# Designing a minibinder for a cold-shock protein

How can a binder cover exposed aromatic rings while accommodating the charged side chains around them? This site on a cold-shock protein from Streptomyces albidoflavus poses that problem. Its strands display tyrosine, phenylalanine and histidine alongside basic residues, and the neighboring loops carry both positive and negative charges.

Target sequence: MLKTGKILRFDEVRGYGFIVPNEGGEDVFMHANDLVDEKYLYQSGREVEFFEEMGEKGPKASQIRLVYRSSPRRSTPAVGFSSGGGGGAARGGAV

The starting design is a helical minibinder of 91 residues: SNYSKKEIYGFAADIIAALVKGESAAKIMATPRFVEEVDNMDAREQGTLLDYMQELADGIDFGKFSKEQREAFERNKAEVDAAIVAAMARP

Modelled complex:
């Protein structure tokens, strides 16, 4: 029910996007009307918390809230994060 | 349903071509092809359609267009975009 994931992309002008769920499964549709925060904050790669439902066109998210958390570095401080995350996120148009 | 990238791109190209010729969003959206194809797509395929339509629109050389023609294209494309997003959002 309540899930987390990363925004694959969000088109602020057209008011839609997709979330890649952290627990796996299909990408989840997101609509601008289901955002709790202001649209411009929902950028690719941001982590969100949401409820998932099944809609006519596939899984969809509601009550989409940005997650703001400081993740501790791993216990190996000699190897720090030096690059942004990127995922093998599914692109639109995949069959 | 299961649309290939090639099929979605071809559909996007046909929509953009119609808009370039000056066809209204209302006329395009009333065609049986538009109604059937969009209805058969799932949300991921519809998102891909929107992406390809935008890619094609971004590549148009508007230098040959009057201001009025460019504004009509943008207005009508926005209407088509909105109809597709509405289909994606159906409960």
């Amino acid at each position: 029910m309540l899930k987390t994931g990363k925004i694959l992309r969000f088109d602020e002008v057209r008011g839609y996007g997709f979330i890649v769920p952290n627990e796996g499964g299909e990408d989840v549709f997101m609509h601008a009307n289901d955002l709790v925060d202001e649209k411009y904050l929902y950028q690719s790669g941001r982590e969100v918390e949401f409820f998932e439902e099944m809609g006519e066109k596939g899984p969809k998210a509601s009550q989409i809230r940005l997650v703001y958390r400081s993740s501790p570095r791993r216990s190996t401080p000699a190897v720090g994060f030096s690059s942004g995350g990127g995922g093998g996120a599914a692109r639109g148009g995949a069959v | 349903s299961n649309y290939s990238k090639k099929e979605i791109y071809g559909f996007a190209a046909d929509i953009i071509a119609a808009l370039v010729k000056g066809e209204s969003a209302a006329k395009i959206m009333a065609t049986p092809r538009f109604v059937e194809e969009v209805d058969n797509m799932d949300a991921r395929e519809q998102g891909t359609l929107l992406d390809y339509m935008q890619e094609l629109a971004d590549g148009i050389d508007f230098g040959k267009f009057s201001k009025e023609q460019r504004e009509a294209f943008e207005r009508n494309k926005a209407e088509v975009d909105a109809a597709i997003v509405a289909a994606m959002a159906r409960p």

All structures and binding outcomes described here are computed predictions, and none has been measured experimentally. Each trial edits the current lead, the best design so far, and is compared with it.

## Trial 1

What does L50I do in binder helix 4?

Prediction: Computed affinity is about the same, and the starting design remains the current lead. Leucine rests against target Tyr16, while isoleucine reaches target Arg14 as well. However, binder Asp51 loses its hydrogen bond to target Tyr16, and binder Met88 leaves target Phe18. The gain and losses may cancel.

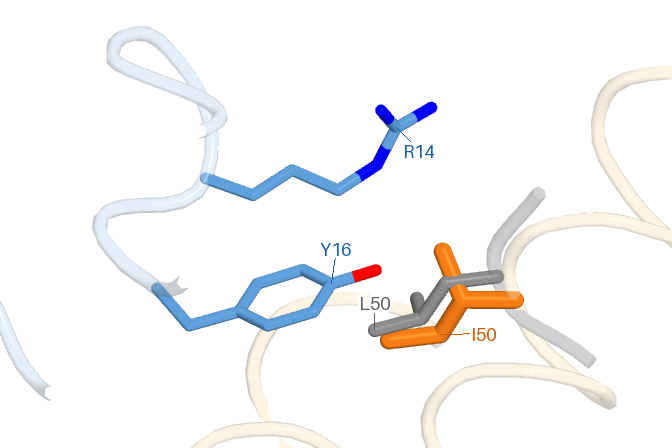
L50I is shown with the old side chain in gray, the new one in orange, and target Arg14 and Tyr16 in blue. Each close-up shows one of several predicted models, with close polar atoms joined by dashes; only those that persist from model to model count as bonds in the text.

## Trial 2

How does the design fare with A43L/L50K, both in helix 4?

Prediction: The pair is computed to be highly unfavorable and is discarded. Binder Ala43 fits against target Phe18 and Lys57, sharing a backbone hydrogen bond with the latter, and binder Leu50 covers target Tyr16. The variant cannot be placed reliably. Crowding at position 43 or a new charge at position 50 could be responsible.

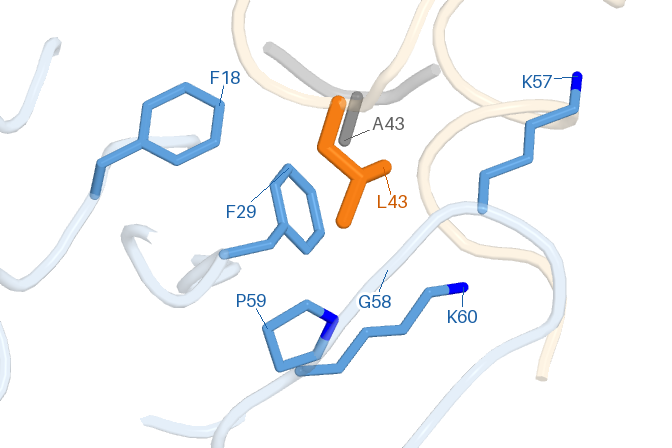
A43L is shown with target Phe18, Phe29 and Lys57 through Lys60.

## Trial 3

What follows from K5D/R90N, in helix 1 and the binder's terminal loop?

Prediction: Predicted affinity is much lower, so the current lead stands. Binder Lys5 has no lasting contact with the target, whereas binder Arg90 lies against target Glu56 and forms a salt bridge with it. Losing that bridge is a plausible cause, but the variant's binding geometry is uncertain and both edits arrive together.

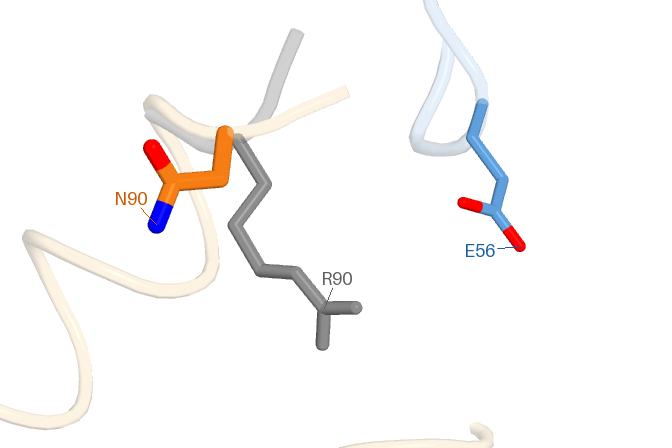
R90N appears beside target Glu56.

## Trial 4

What happens with K5D/R44K, in helices 1 and 4?

Prediction: The pair is predicted to be harmless, though it is not adopted. Binder position 5 stays clear of the interface. Binder Arg44 contacts target Phe18 and forms a salt bridge with target Asp27, while lysine only grazes the ring. Tolerance of K5D here suggests that R90N drove the previous result.

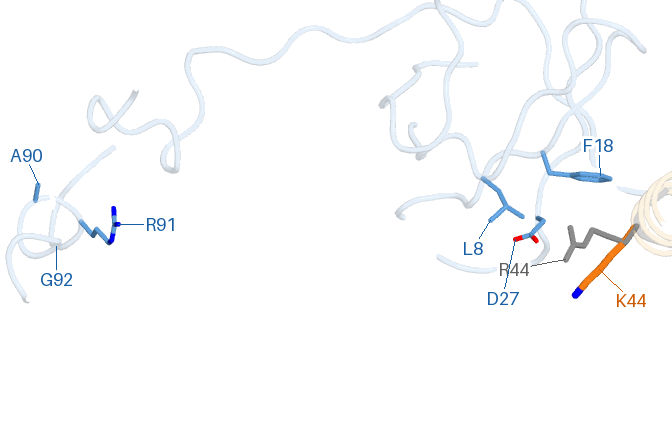
R44K is drawn with target residues including Leu8, Phe18 and Asp27.

## Trial 5

How does D51T, in helix 4, affect the design?

Prediction: The predicted effect is neutral, and aspartate stays. Binder Asp51 forms a salt bridge with target Arg9 and a hydrogen bond with target Tyr16, and threonine hardly reaches either. These polar bonds may earn little more than it costs to strip water from the groups involved.

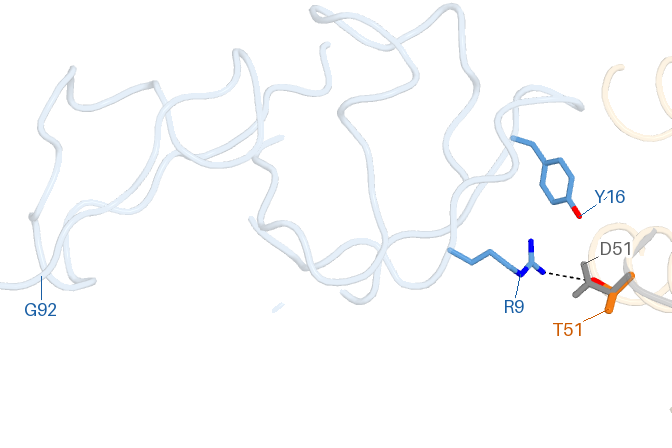
D51T is shown with target Arg9, Tyr16 and Gly92.

## Trial 6

What is the effect of K77N in helix 5?

Prediction: This edit is predicted to diminish binding and is dropped. Binder Lys77 sits near the similarly charged target Arg14, and asparagine removes that apparent repulsion without making a stable contact.

Elsewhere, binder Val38 and Asp42 gain contact with target Lys57, as does binder Val85 with target Arg14. Binder Ala43 leaves target Phe18, and binder Asp51 and Pro91 lose hydrogen bonds to target Tyr16 and Glu56, respectively. These mixed shifts offer no clear explanation.

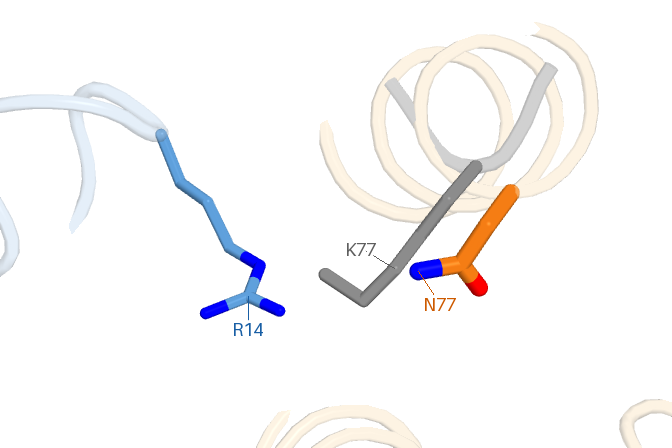
K77N appears next to target Arg14.

## Trial 7

How does R90E, in the terminal loop, compare with the current lead?

Prediction: Predicted affinity is lower, and arginine is retained. The salt bridge to target Glu56 disappears, and glutamate merely brushes target Lys60, although binder Val38 gains a backbone hydrogen bond to target Lys57. Together with trial 3, this suggests that the target's Glu56 favors a positively charged partner.

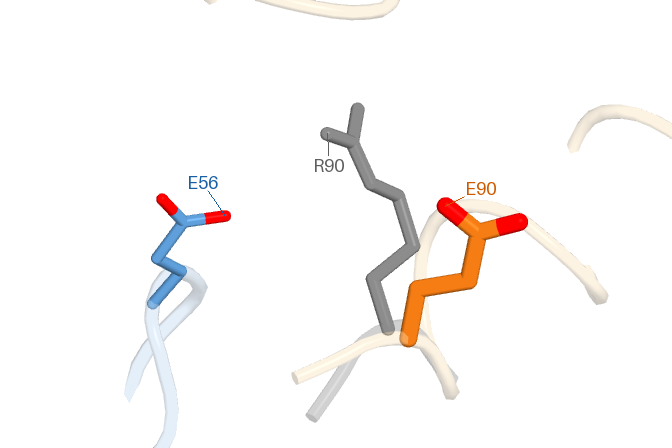
R90E is drawn alongside target Glu56.

## Trial 8

What comes of T48S in helix 4?

Prediction: Modelled binding is essentially unchanged, so threonine stays. Neither side chain engages the target consistently, which probably explains why removing a methyl group matters so little.

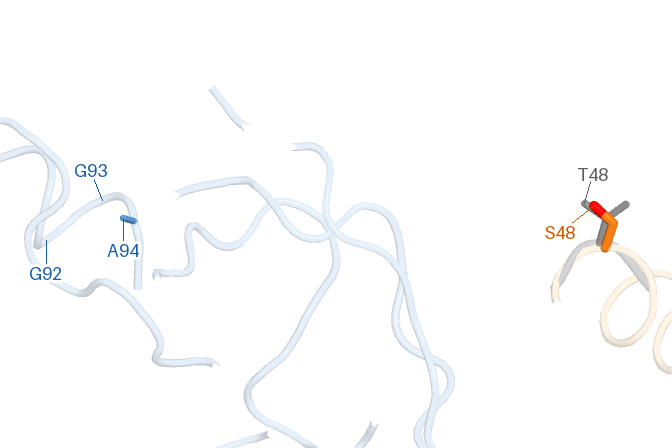
T48S is shown with target Gly92, Gly93 and Ala94.

## Trial 9

What does M41Y/R44F do, in helix 4 and the loop leading into it?

Prediction: The predicted effect is negative, and neither edit is kept. In the loop, binder Tyr41 preserves methionine's backbone hydrogen bond to target Lys57. Binder Phe44 loses arginine's salt bridge and only skims target Phe18 and Asp27. New contacts from binder Val38 and Arg90 to target Lys57 apparently do not compensate. The lost charge may matter, but the edits are not tested separately.

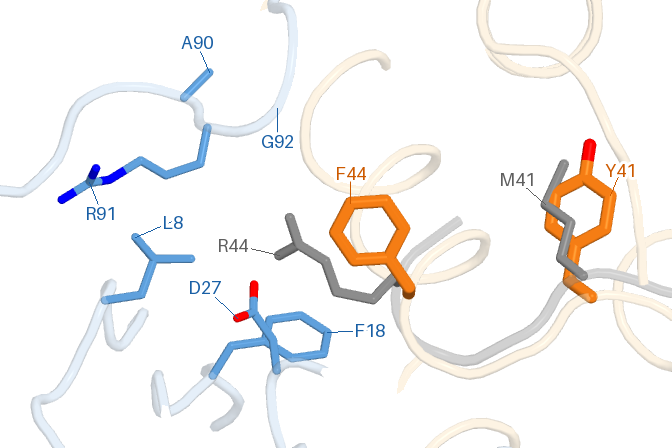
M41Y/R44F appears with target residues including Leu8, Phe18 and Asp27.

## Trial 10

How does the design respond to R44K/G47A in helix 4?

Prediction: The pair is computed to be favorable, and this variant becomes the current lead. Binder Gly47 scarcely meets target Tyr16 and Phe18, whereas alanine's methyl group settles against both rings. Binder Lys44 keeps contact with target Phe18 but lacks the bridge to target Asp27, and binder Asp51 loses its hydrogen bond to target Tyr16.

Since R44K brings no gain in trial 4, G47A is the likelier contributor, though it is not tested alone. Alanine may both fill a small gap and steady the helix.

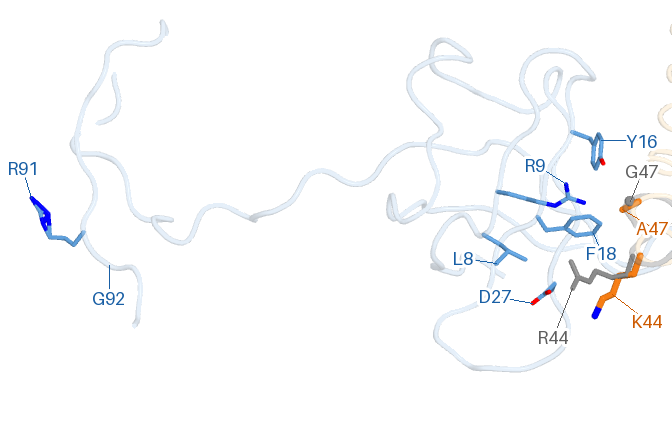
R44K/G47A is shown with target residues including Arg9, Tyr16, Phe18 and Asp27.

## Trial 11

What happens with Q46L in helix 4?

Prediction: This edit is predicted to boost binding greatly, and it joins R44K/G47A in the current lead. Both glutamine and leucine lie against target Lys57. Lysine has a long hydrocarbon stem beneath its charged tip, and leucine may suit that stem better than a polar amide does. Binder Asp39 also ceases to sit near the like charge of target Glu56, while binder Ala89 loses contact with target His31.

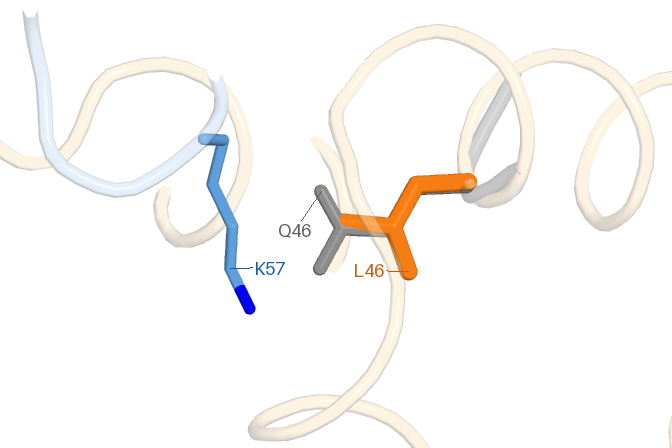
Q46L appears beside target Lys57.

## Trial 12

What results from A43F/M88E, in helices 4 and 5?

Prediction: Predicted affinity is far lower, so the pair is rejected. Binder Phe43 keeps alanine's contacts and adds target Phe29, Gly58, Pro59 and Lys60. Binder Met88 spans target Tyr16, Phe18 and Phe29, but glutamate retains only Phe29.

The salt bridge from binder Lys44 to target Asp27, present in the current lead, also breaks. Binder Ala89 trades target Phe29 and Lys60 for His31. Placing a carboxylate on the aromatic patch is a likely penalty, although the bulk at position 43 could contribute.

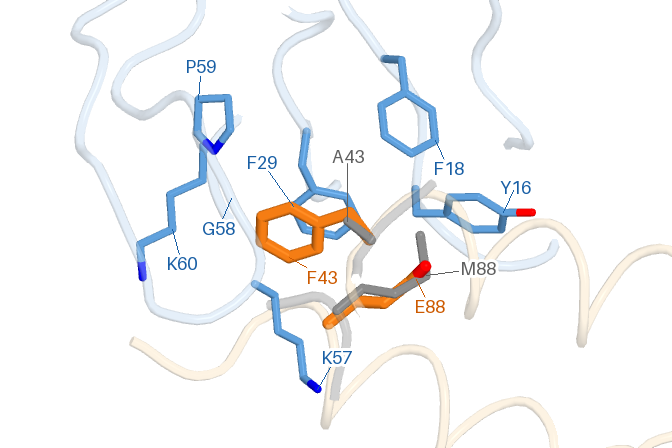
A43F/M88E is drawn with target Tyr16, Phe18, Phe29 and Lys57 through Lys60.

## Trial 13

How does D42E/M88R fare, in the loop before helix 4 and in helix 5?

Prediction: The combination is predicted to be very harmful and is set aside. In the current lead, binder Asp42 has only glancing contact with target Lys57, while binder Met88 covers the aromatic patch. No dependable bound arrangement emerges for the variant. A charge at position 88 is again the suspect, without being isolated.

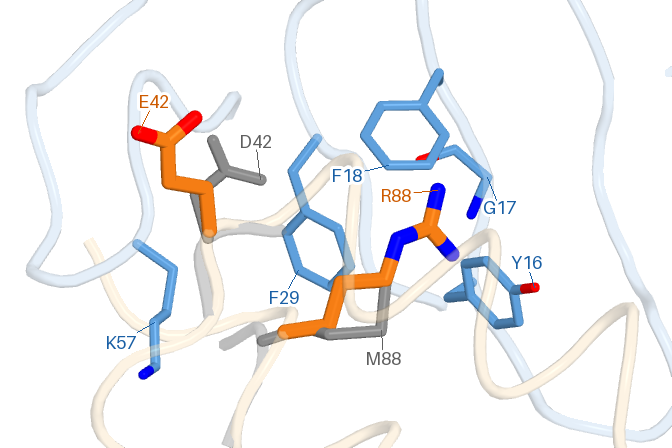
D42E/M88R is laid onto the earlier design's pose, with target Tyr16, Gly17, Phe18, Phe29 and Lys57.

## Trial 14

What does L50V change in helix 4?

Prediction: The edit is computed to be roughly neutral, and leucine remains. Binder Leu50 now touches target Arg14 and Tyr16, but the shorter valine reaches only Arg14. Binder Met88 leaves target Phe18, while binder Ala43 and Lys44 gain packing against target Phe29 and Asp27, respectively. As in trial 1, position 50 seems to accept another branched nonpolar side chain.

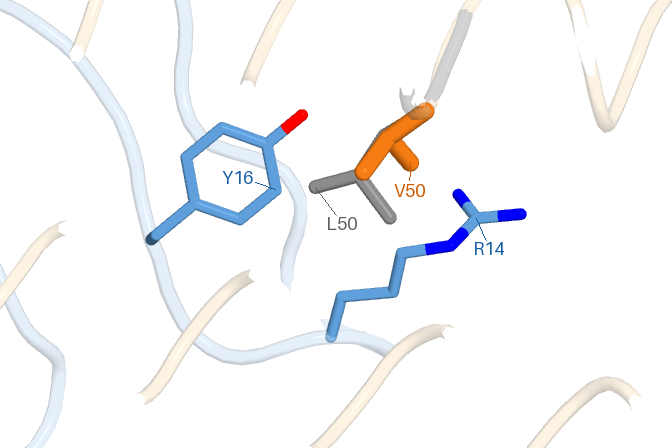
L50V is shown with target Arg14 and Tyr16.

## Trial 15

What is the outcome of D81W/V85D in helix 5?

Prediction: The predicted effect is strongly negative, leaving the current lead in place. Binder Asp81 forms a salt bridge with target Arg14, and binder Val85 rests on target Tyr16. The variant's position on the target is unresolved. Replacing the bridging acid with a bulky ring, or putting a charge against the tyrosine, could each explain the decline.

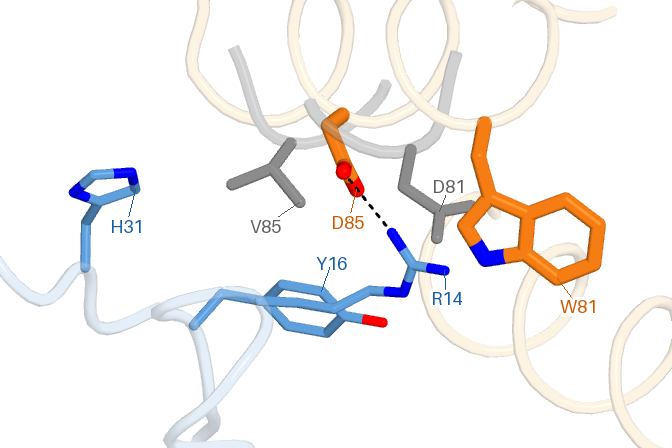
D81W/V85D appears with target Arg14, Tyr16 and His31.

## Trial 16

How does A13S/K44R, in helices 1 and 4, affect the design?

Prediction: Expected affinity hardly moves, and neither edit is carried forward. Binder position 13 has no persistent target contact either way. Restored binder Arg44 only brushes target Phe18 and lacks lysine's bridge to target Asp27. Either basic residue seems acceptable, which supports G47A as the source of the gain in trial 10.

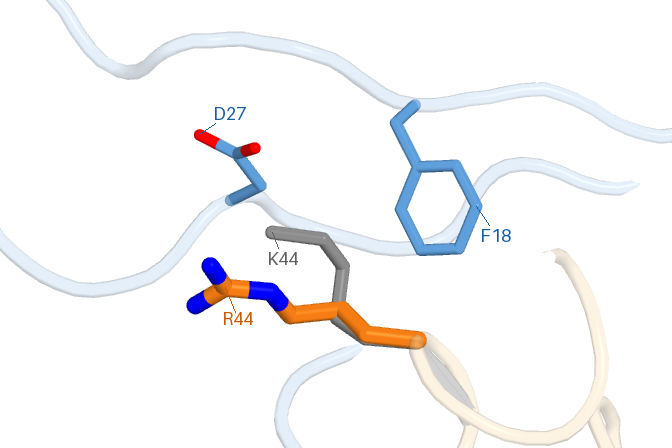
K44R is drawn with target Phe18 and Asp27.

## Trial 17

What follows from Q54G in helix 4?

Prediction: The edit is predicted to be harmless but offers no advantage, so glutamine stays. Binder Gln54 hydrogen-bonds to target Arg14, and glycine leaves only a faint contact. That bond appears dispensable, perhaps because water can replace it.

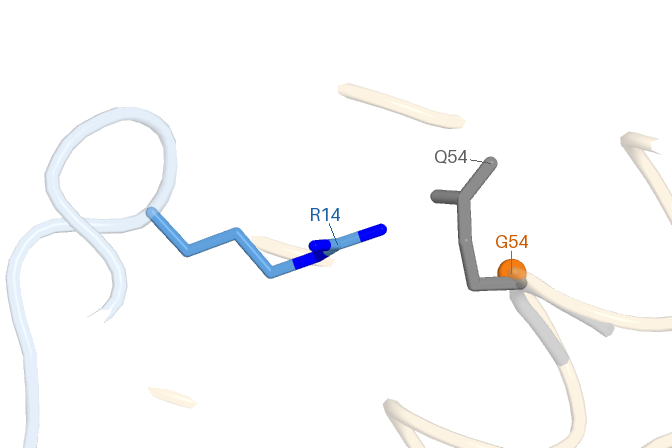
Q54G is shown beside target Arg14.

## Trial 18

What happens with D51N/V85I, in helices 4 and 5?

Prediction: The pair is computed to be unfavorable and is not kept. Binder Asn51 gives up the salt bridge to target Arg9. Binder Ile85 keeps valine's contact with target Tyr16 and adds target Arg14.

Meanwhile, binder Ala47, Leu50 and Ala89 lose their respective contacts with target Tyr16, Arg14 and Lys60, and binder Asp39 again nears target Glu56. Because losing the same bridge is tolerated in trial 5, the larger isoleucine may be disturbing the fit, though neither edit is isolated.

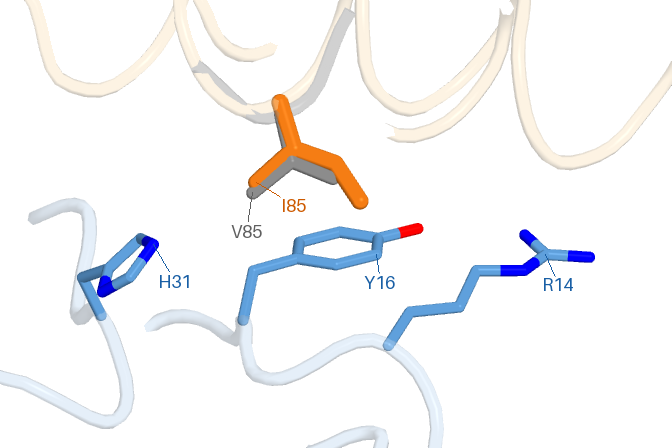
V85I appears with target Arg14, Tyr16 and His31.

## Trial 19

How does M88Q, in helix 5, compare with the current lead?

Prediction: Predicted affinity is lower, and methionine is retained. Glutamine holds on to target Phe29 but loses target Tyr16 and Phe18, while binder Ala43 gains contact with target Phe29. Glutamine is close to methionine in length, so polarity is the likely problem. That reading also fits the glutamate and arginine variants.

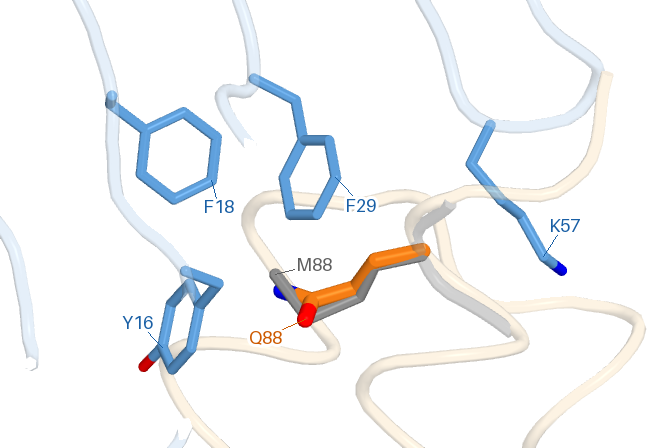
M88Q is drawn with target Tyr16, Phe18, Phe29 and Lys57.

## The resulting design

The best design overall comes from trial 11 and carries R44K/Q46L/G47A. Its predicted affinity is far higher than that of the starting design.

Final sequence: SNYSKKEIYGFAADIIAALVKGESAAKIMATPRFVEEVDNMDAKELATLLDYMQELADGIDFGKFSKEQREAFERNKAEVDAAIVAAMARP

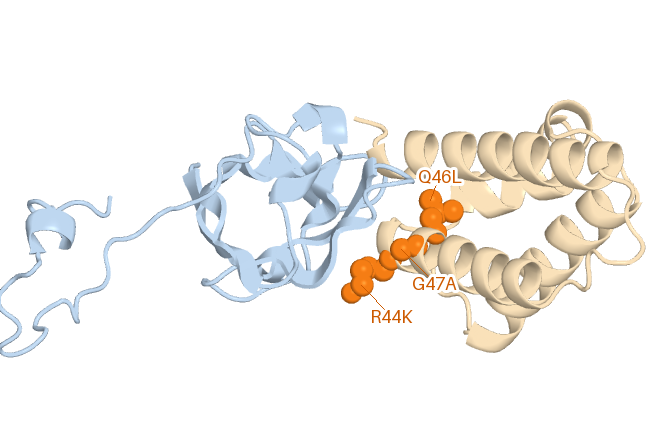
The whole final complex shows the target in pale blue and the binder in pale orange, with the R44K/Q46L/G47A side chains as orange spheres.

## What this target wants from a binder

The predictions favor closely fitted nonpolar cover for target Tyr16, Phe18 and Phe29. Binder Met88 spans these rings, supported by small side chains at Ala43, Ala47, Val85 and Ala89. Leucine, isoleucine or valine can serve at binder position 50. Target Lys57 is held by backbone hydrogen bonds from binder Val38, Asp39, Met41 and Ala43, and setting binder Leu46 against it gives the largest predicted gain.

Around this core, the predictions favor binder Arg90 opposite target Glu56 and either lysine or arginine at binder position 44. Binder Asp81, opposite target Arg14, seems worth keeping, though its evidence comes from paired edits. Binder Lys77 is preferred to asparagine despite the nearby like charge. The polar bonds of binder Asp51 and Gln54 appear less important.

The predictions argue against polar or charged side chains over the aromatic patch, most directly at binder position 88, and against removing the positive charge at binder position 90. With less certainty, they also discourage extra bulk at binder positions 43, 81 and 85.